The target is an HMA (heavy-metal-associated) domain-containing protein from Bacteroidota. Its binding site spans a helical stretch, a strand and adjoining loops, and the binder is an 86-residue helical minibinder.

Target sequence: MDTLRFKTNLKCDGCVSKITPALDELKEVHNWSVDLKDPDRILTLSGEALDEKAIEQALQQNGYRAEKIRAGA

Starting binder: SLRERRERLVRRYAPEYEEFVRAFAREHRESLRRMSAHEVRREMKRLVRREMAGEGLSVQDLNLLANAFAERFARSEEARRRYGLQ

In silico complex, binder last:
Amino acid sequence: MDTLRFKTNLKCDGCVSKITPALDELKEVHNWSVDLKDPDRILTLSGEALDEKAIEQALQQNGYRAEKIRAGA
Amino acid sequence: SLRERRERLVRRYAPEYEEFVRAFAREHRESLRRMSAHEVRREMKRLVRREMAGEGLSVQDLNLLANAFAERFARSEEARRRYGLQ
């Protein structure tokens, strides 16, 4: 079970609703959540063999951006 | 924290989980034994979002609950035995 976190430019519930189908279709992603109260709008995903490029593309295809957070950086 | 909020939502709606499992099993009666774990998670999330739409949950809370219940169901040993999930 892997976990990845991304800084995003998601701003509101509507933004999250737009990316929901794309994230739910990713087979490697078991769970995901967005913390809209965090200034960086952190997207957290867990699953098996997570594909960071696929996650970035899922946001980009809907007009948003995601930047992976490196552990310990 | 989102973890704590997720846990509180799961506790609050624990009675509804069993109702959703039964509804899921009825809705997918003909296909359930052939569904992949991914398909089970995806379809359970859709069911939870549909069933909870009128409860006044924020999008964030609805997503937390939908993801939690779908993962719980997809990983359940009891569900595997009862419904033939993989």
């Amino acid at each position: 079970m892997d976990t990845l976190r991304f800084k995003t430019n998601l701003k509101c519930d509507g933004c999250v609703s737009k990316i929901t189908p794309a994230l739910d279709e990713l087979k490697e992603v078991h769970n995901w959540s967005v913390d809209l109260k965090d200034p960086d709008r952190i997207l957290t995903l867990s699953g098996e063999a997570l594909d960071e490029k696929a996650i970035e593309q899922a946001l980009q295809q809907n007009g948003y951006r995601a930047e992976k957070i490196r552990a310990g950086a | 924290s989102l973890r704590e909020r997720r846990e509180r939502l799961v506790r609050r709606y624990a009675p509804e989980y069993e109702e959703f499992v039964r509804a899921f099993a009825r809705e997918h009666r003909e296909s359930l034994r052939r569904m992949s774990a991914h398909e089970v998670r995806r379809e359970m999330k859709r069911l939870v979002r549909r069933e909870m739409a009128g409860e006044g949950l924020s999008v964030q809370d609805l997503n937390l609950l939908a993801n939690a219940f779908a993962e719980r169901f997809a990983r359940s040993e009891e569900a595997r035995r009862r419904y033939g999930l993989q």

All structures and outcomes here come from computer prediction, not laboratory measurement. Each variant is built on and compared with the parent, the best design up to that point. Swaps are always in the binder.

## Variant 1

Q: Binder His38, in helix 2, rests against target Glu25 and Lys27, while loop residue Ser58 grazes target Asp13. What does His38Gln/Ser58Leu do?

A: It ranks far lower, with no reliable binding pose. Glutamine may fit less well than the flat imidazole ring, or leucine may sit poorly beside an acid.

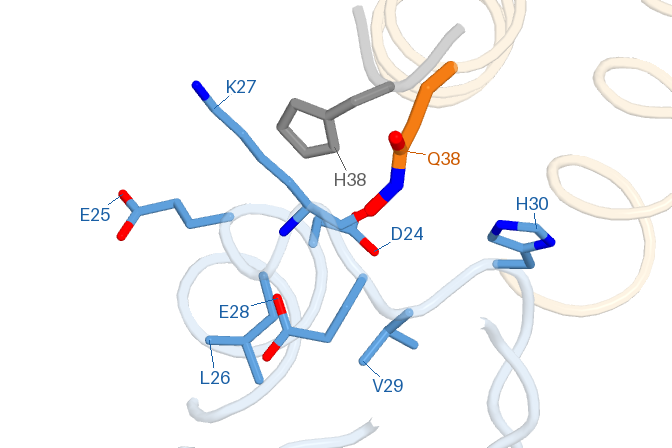
His38Gln near target Glu25 and Lys27, with the old side chain gray, the new one orange and target residues blue. Throughout, dashed lines are the polar contacts of just the one model drawn; the text goes by what most predictions agree on, which may be fewer bonds.

## Variant 2

Q: Arg41, in helix 2, lies against target His30, and Ala68, in helix 3, brushes target Asn31. How does Arg41Phe/Ala68Gly fare?

A: It comes out ahead in the prediction and becomes the parent. Phe41 covers both His30 and Asn31, while Gly68 makes no lasting contact. Binder His38 gains hydrogen bonds to the backbone of target Leu26 and Val29, and binder Asn67's backbone bonds to Asn31, though Asn63 stops packing on target Trp32. The aromatic ring may seat helix 2 better, but glycine could also contribute.

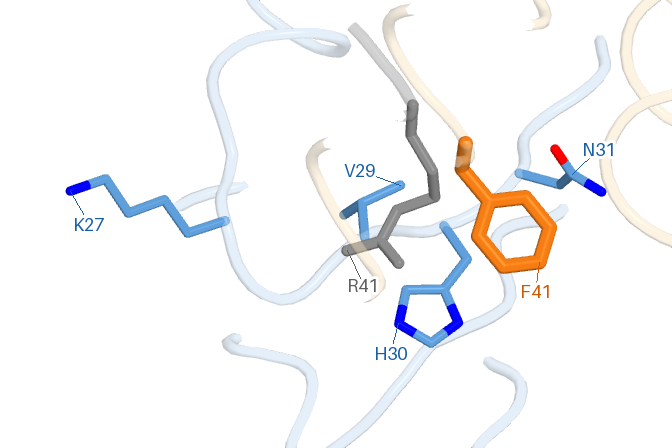
Arg41Phe beside target His30 and Asn31.

## Variant 3

Q: Lys45, in helix 2, forms a salt bridge with target Asp24 and hydrogen-bonds to target His30's backbone. Ser58 skims Asp13. What follows from Lys45Tyr/Ser58Lys?

A: Predicted affinity is much lower, and the binder's placement becomes uncertain. Tyrosine cannot keep the salt bridge, a plausible cause, although Ser58Lys may share the blame.

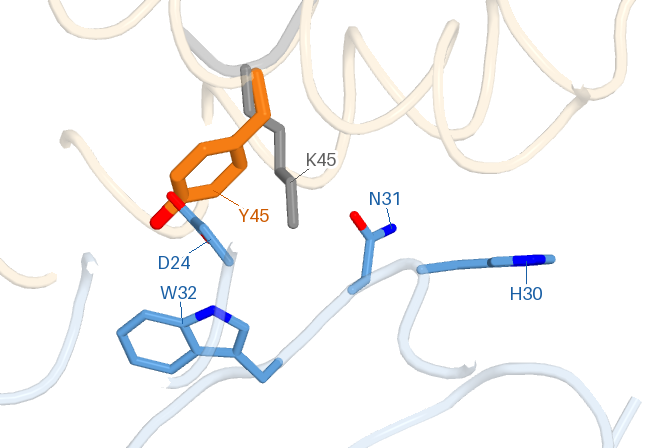
Lys45Tyr, laid onto the parent's pose, near target Asp24, His30 and Trp32.

## Variant 4

Q: His38 now hydrogen-bonds to the target backbone at Asp24, Leu26 and Val29. Val59, in helix 3, touches target Asp13 and Val16, and its backbone bonds to Asp13. How does His38Glu/Val59Ser compare?

A: It falls far behind in the prediction, without a dependable pose. Glutamate brings negative charge to an acidic patch and cannot donate hydrogen bonds to backbone carbonyls. Serine offers little nonpolar surface.

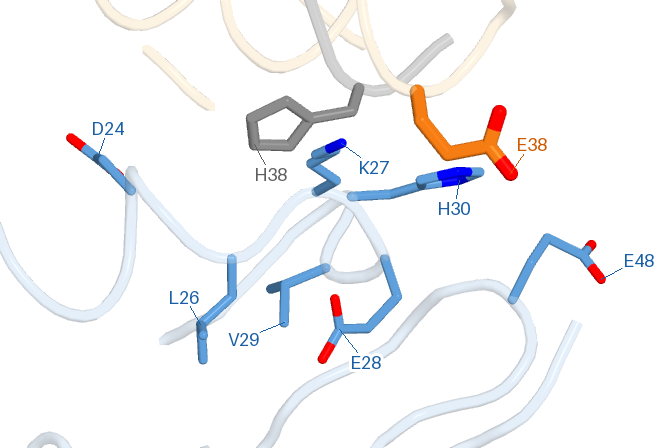
His38Glu among target Asp24, Leu26, Lys27 and Val29.

## Variant 5

Q: His38 bonds to the target's Leu26–Val29 loop, and Phe41 covers target His30 and Asn31. What is the effect of His38Trp/Phe41Ser?

A: The pair is predicted to be strongly deleterious, and no convincing complex forms. Tryptophan may be too bulky for histidine's niche, and serine too small to replace a phenyl ring.

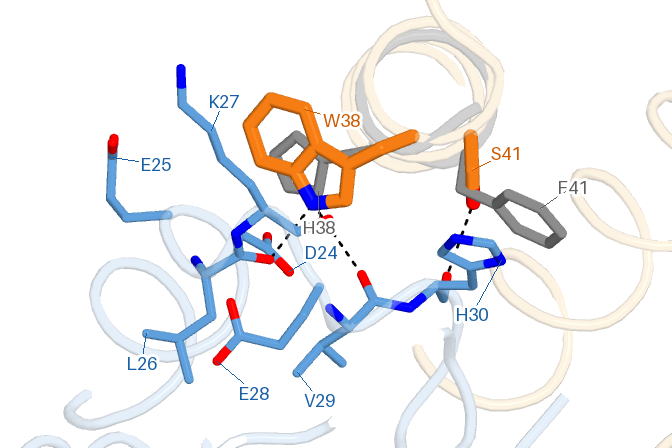
His38Trp/Phe41Ser near target Leu26, Lys27, Val29 and His30.

## Variant 6

Q: Phe41 leans on target His30 and Asn31, and Val59 on target Asp13 and Val16. Where does Phe41Leu/Val59Asn rank?

A: Far below the parent, with its docking unresolved. Leucine lacks a flat aromatic face and asparagine is polar, so either packing contact could suffer.

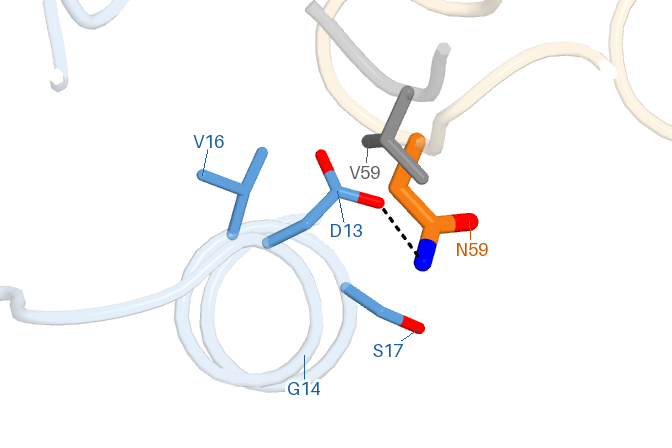
Val59Asn near target Asp13, Val16 and Ser17.

## Variant 7

Q: Leu2, in helix 1, sits against target Asp35, while His38 holds the target loop's backbone. What happens with Leu2Asn/His38Gln?

A: The variant is markedly inferior by the score and has no trustworthy pose. His38Gln has now fared badly with two different partners, suggesting that glutamine cannot stand in for the ring, though the shorter, polar Asn2 may also hurt.

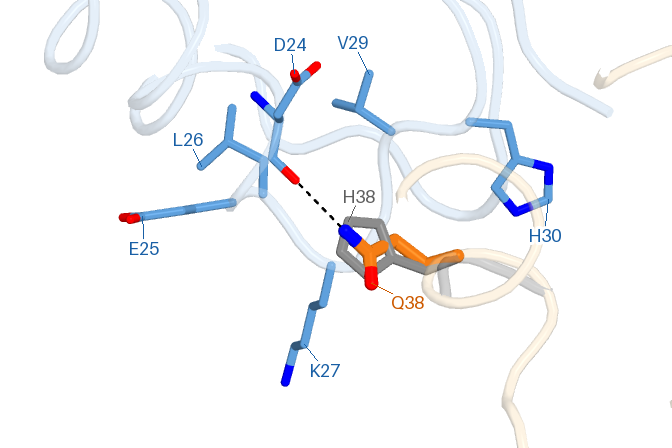
His38Gln beside target Asp24, Glu25, Leu26 and Val29.

## Variant 8

Q: Arg6, in helix 1, only just reaches target Asn31, which Phe41 covers along with His30. How does Arg6Lys/Phe41Leu perform?

A: It ranks much lower, and the prediction cannot place it with confidence. Lysine keeps the charge at a marginal contact, so losing the aromatic ring is the likelier cause.

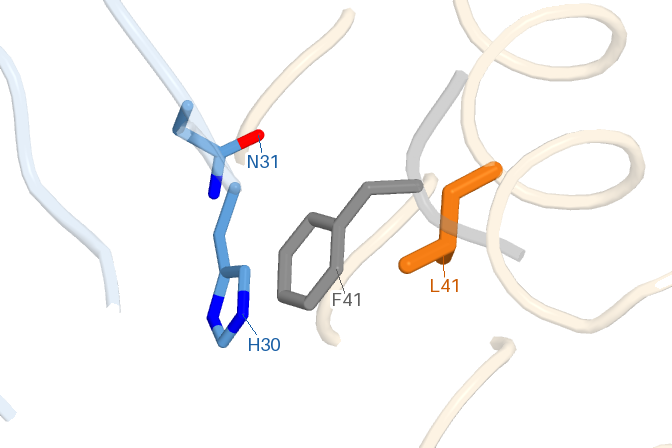
Phe41Leu next to target His30 and Asn31.

## Variant 9

Q: Leu2 meets target Asp35, and Arg49, in helix 2, forms a salt bridge with target Asp24. What comes of Leu2Glu/Arg49Leu?

A: Predicted affinity drops sharply, leaving no clear binding mode. Both swaps look electrostatically costly: one puts an acid beside Asp35, and the other removes a positive partner of Asp24.

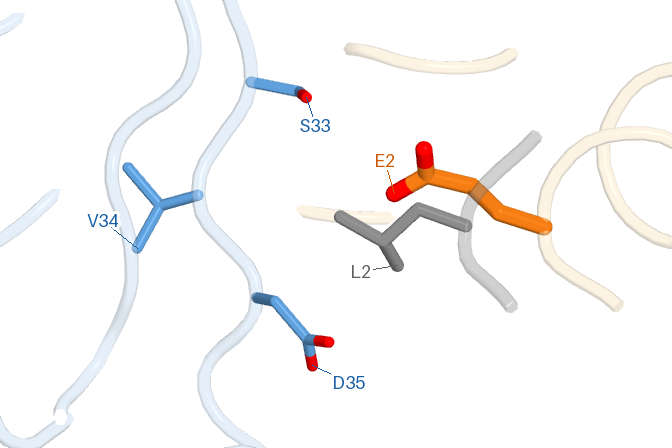
Leu2Glu near target Ser33, Val34 and Asp35.

## Variant 10

Q: Phe41 lies over target His30 and Asn31, and Asn63, in helix 3, hydrogen-bonds to target Trp32's backbone. How does Phe41Ser/Asn63Trp turn out?

A: It comes out far behind in the prediction, with no settled pose. Phe41Ser also featured in an earlier large drop and may be enough to explain this one, so tryptophan's own effect is unknown.

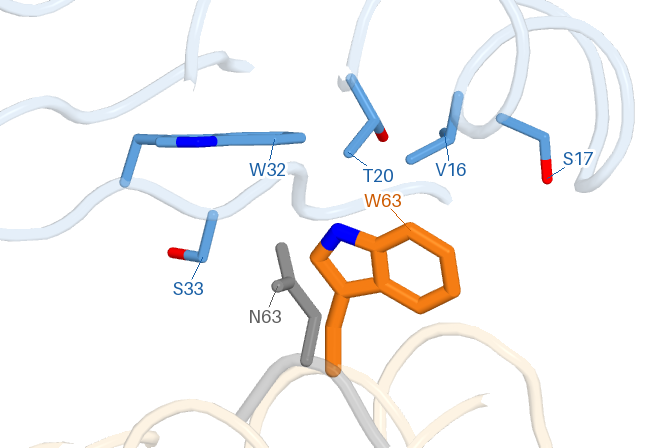
Asn63Trp near target Val16, Thr20 and Trp32.

## Variant 11

Q: His38 bonds to the backbone of target Asp24, Leu26 and Val29, and Phe41 contacts His30 and Asn31. What does His38Tyr/Phe41His do?

A: It is predicted to be highly deleterious, and the interface is no longer well defined. Aromaticity alone seems insufficient: tyrosine lacks histidine's ring nitrogens, and histidine is smaller and more polar than phenylalanine.

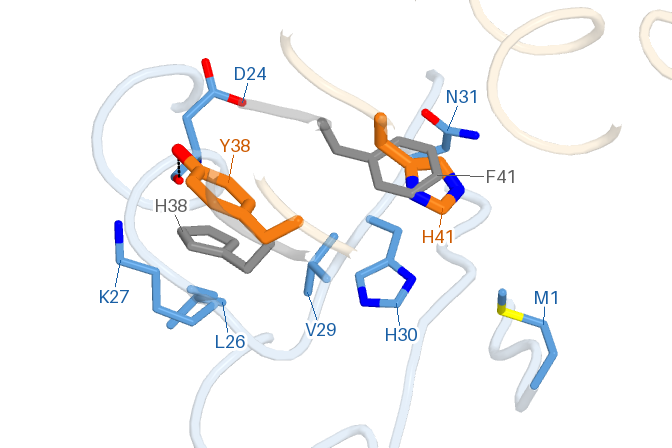
His38Tyr/Phe41His near target Leu26, Val29, His30 and Asn31.

## Variant 12

Q: Ala37, in helix 2, lightly touches target His30, against which Phe41 also rests. How does Ala37Leu/Phe41Leu compare?

A: It is greatly inferior by the score and lacks a credible pose. Extra bulk at 37 does not rescue Phe41Leu, whose repeated poor showing points to the phenyl ring's importance.

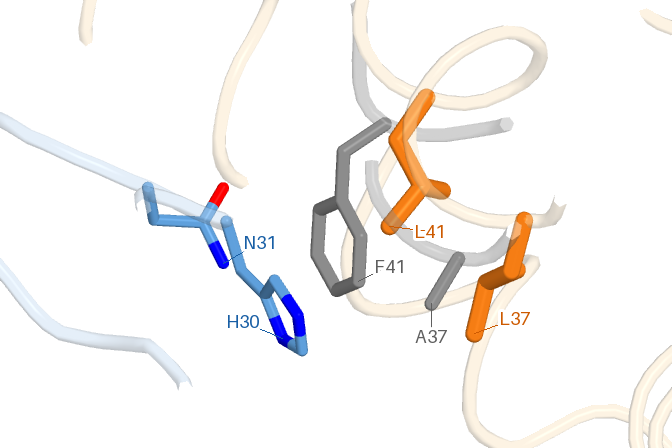
Ala37Leu/Phe41Leu beside target His30 and Asn31.

## Variant 13

Q: Leu2 contacts target Asp35, and Arg6 grazes target Asn31. What is the result of Leu2Met/Arg6Met?

A: The pair is predicted to be beneficial and is carried forward as the parent. Met2 still lies against Asp35, preserving the nonpolar character that asparagine and glutamate lacked. Met6 has no consistent target contact. The contacts do not explain the gain.

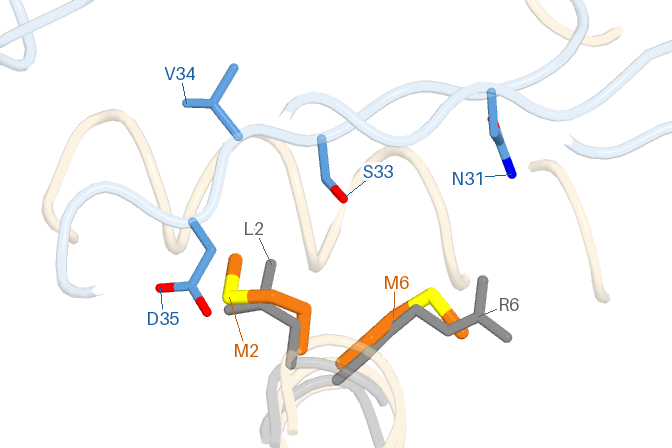
Leu2Met/Arg6Met near target Asn31, Ser33 and Asp35.

## Variant 14

Q: Arg49 pairs with target Asp24, and Arg75, in helix 3, brushes target Met1. Where does Arg49Tyr/Arg75Lys rank?

A: It ranks far lower, with its position on the target in doubt. Arg75Lys is a mild change at the fringe, so the likelier cause is the lost salt bridge, which Arg49Leu also removed.

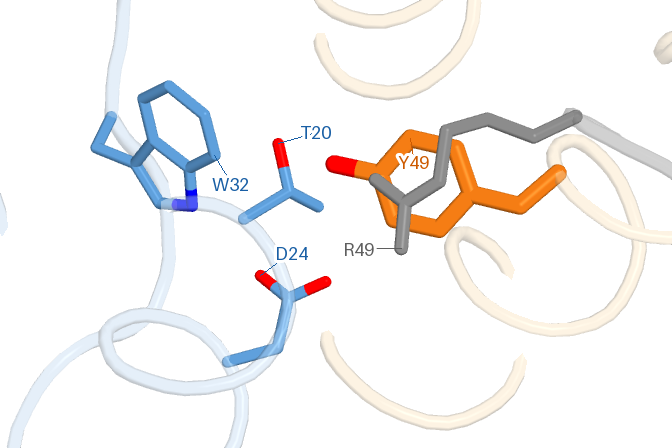
Arg49Tyr near target Thr20, Asp24 and Trp32.

## Variant 15

Q: In this parent, Asn63 makes only glancing contact with target Val16, Thr20 and Trp32. Ala70, also in helix 3, has no stable contact. What happens with Asn63Tyr/Ala70Ser?

A: Predicted affinity is higher, and this becomes the parent. Tyr63 packs against those same target residues and hydrogen-bonds to Thr20. Ser70 hydrogen-bonds to target Asn31, as binder Lys45 now does too. Tyrosine probably fills a largely nonpolar patch that asparagine scarcely reached, but the two swaps' contributions cannot be separated.

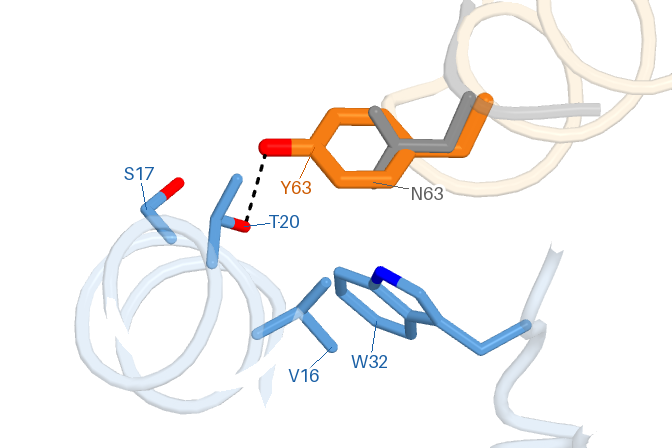
Asn63Tyr among target Val16, Thr20 and Trp32.

## Variant 16

Q: Val59 rests on target Asp13. Asn67, in helix 3, lies against target Asn31, bonds to it through its own backbone and hydrogen-bonds to Trp32's backbone. How does Val59Thr/Asn67His fare?

A: It lands far behind in the prediction, with no firm pose. Histidine may not reproduce the amide's bond to the strand, and threonine, like serine and asparagine before it, makes position 59 more polar.

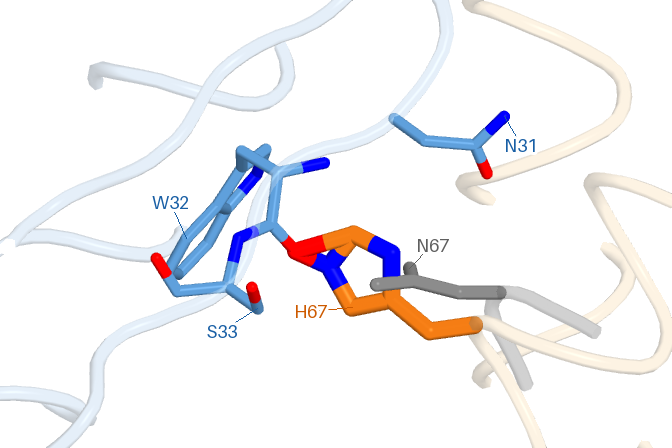
Asn67His beside target Asn31, Trp32 and Ser33.

## What the target wants

The best design is variant 15, carrying Leu2Met/Arg6Met/Arg41Phe/Asn63Tyr/Ala68Gly/Ala70Ser. It ranks far higher than the start, and its interface is predicted with confidence.

Final binder: SMRERMERLVRRYAPEYEEFVRAFAREHRESLRRMSAHEVFREMKRLVRREMAGEGLSVQDLYLLANGFSERFARSEEARRRYGLQ

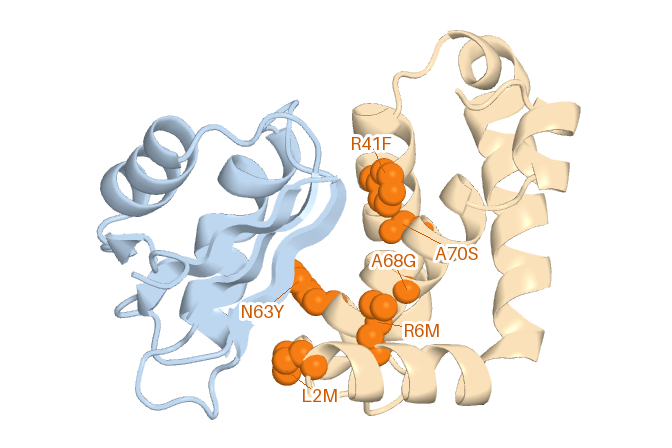
The final complex, with the target pale blue, the binder pale orange and side chains that differ from the start as orange spheres.

Because every swap came in a pair, preferences at single positions are inferences. On binder helix 2, the predictions favor histidine at 38 to hydrogen-bond to the target's loop backbone, and phenylalanine at 41 against target His30 and Asn31. They also favor positive side chains facing the target's acids: Arg42 for Glu25, and Lys45 and Arg49 for Asp24.

On helix 3, they favor nonpolar valine at 59 by target Asp13, tyrosine at 63 over Val16, Thr20 and Trp32, and small hydrogen-bonding residues, Asn67 and Ser70, along the strand around Asn31. On helix 1, a nonpolar residue at 2 suits the contact with Asp35.

The predictions argue against replacing His38, Phe41 or Asn67, removing the positive charges around Asp24, putting polar side chains at 2 or 59, and placing acids opposite the target's own.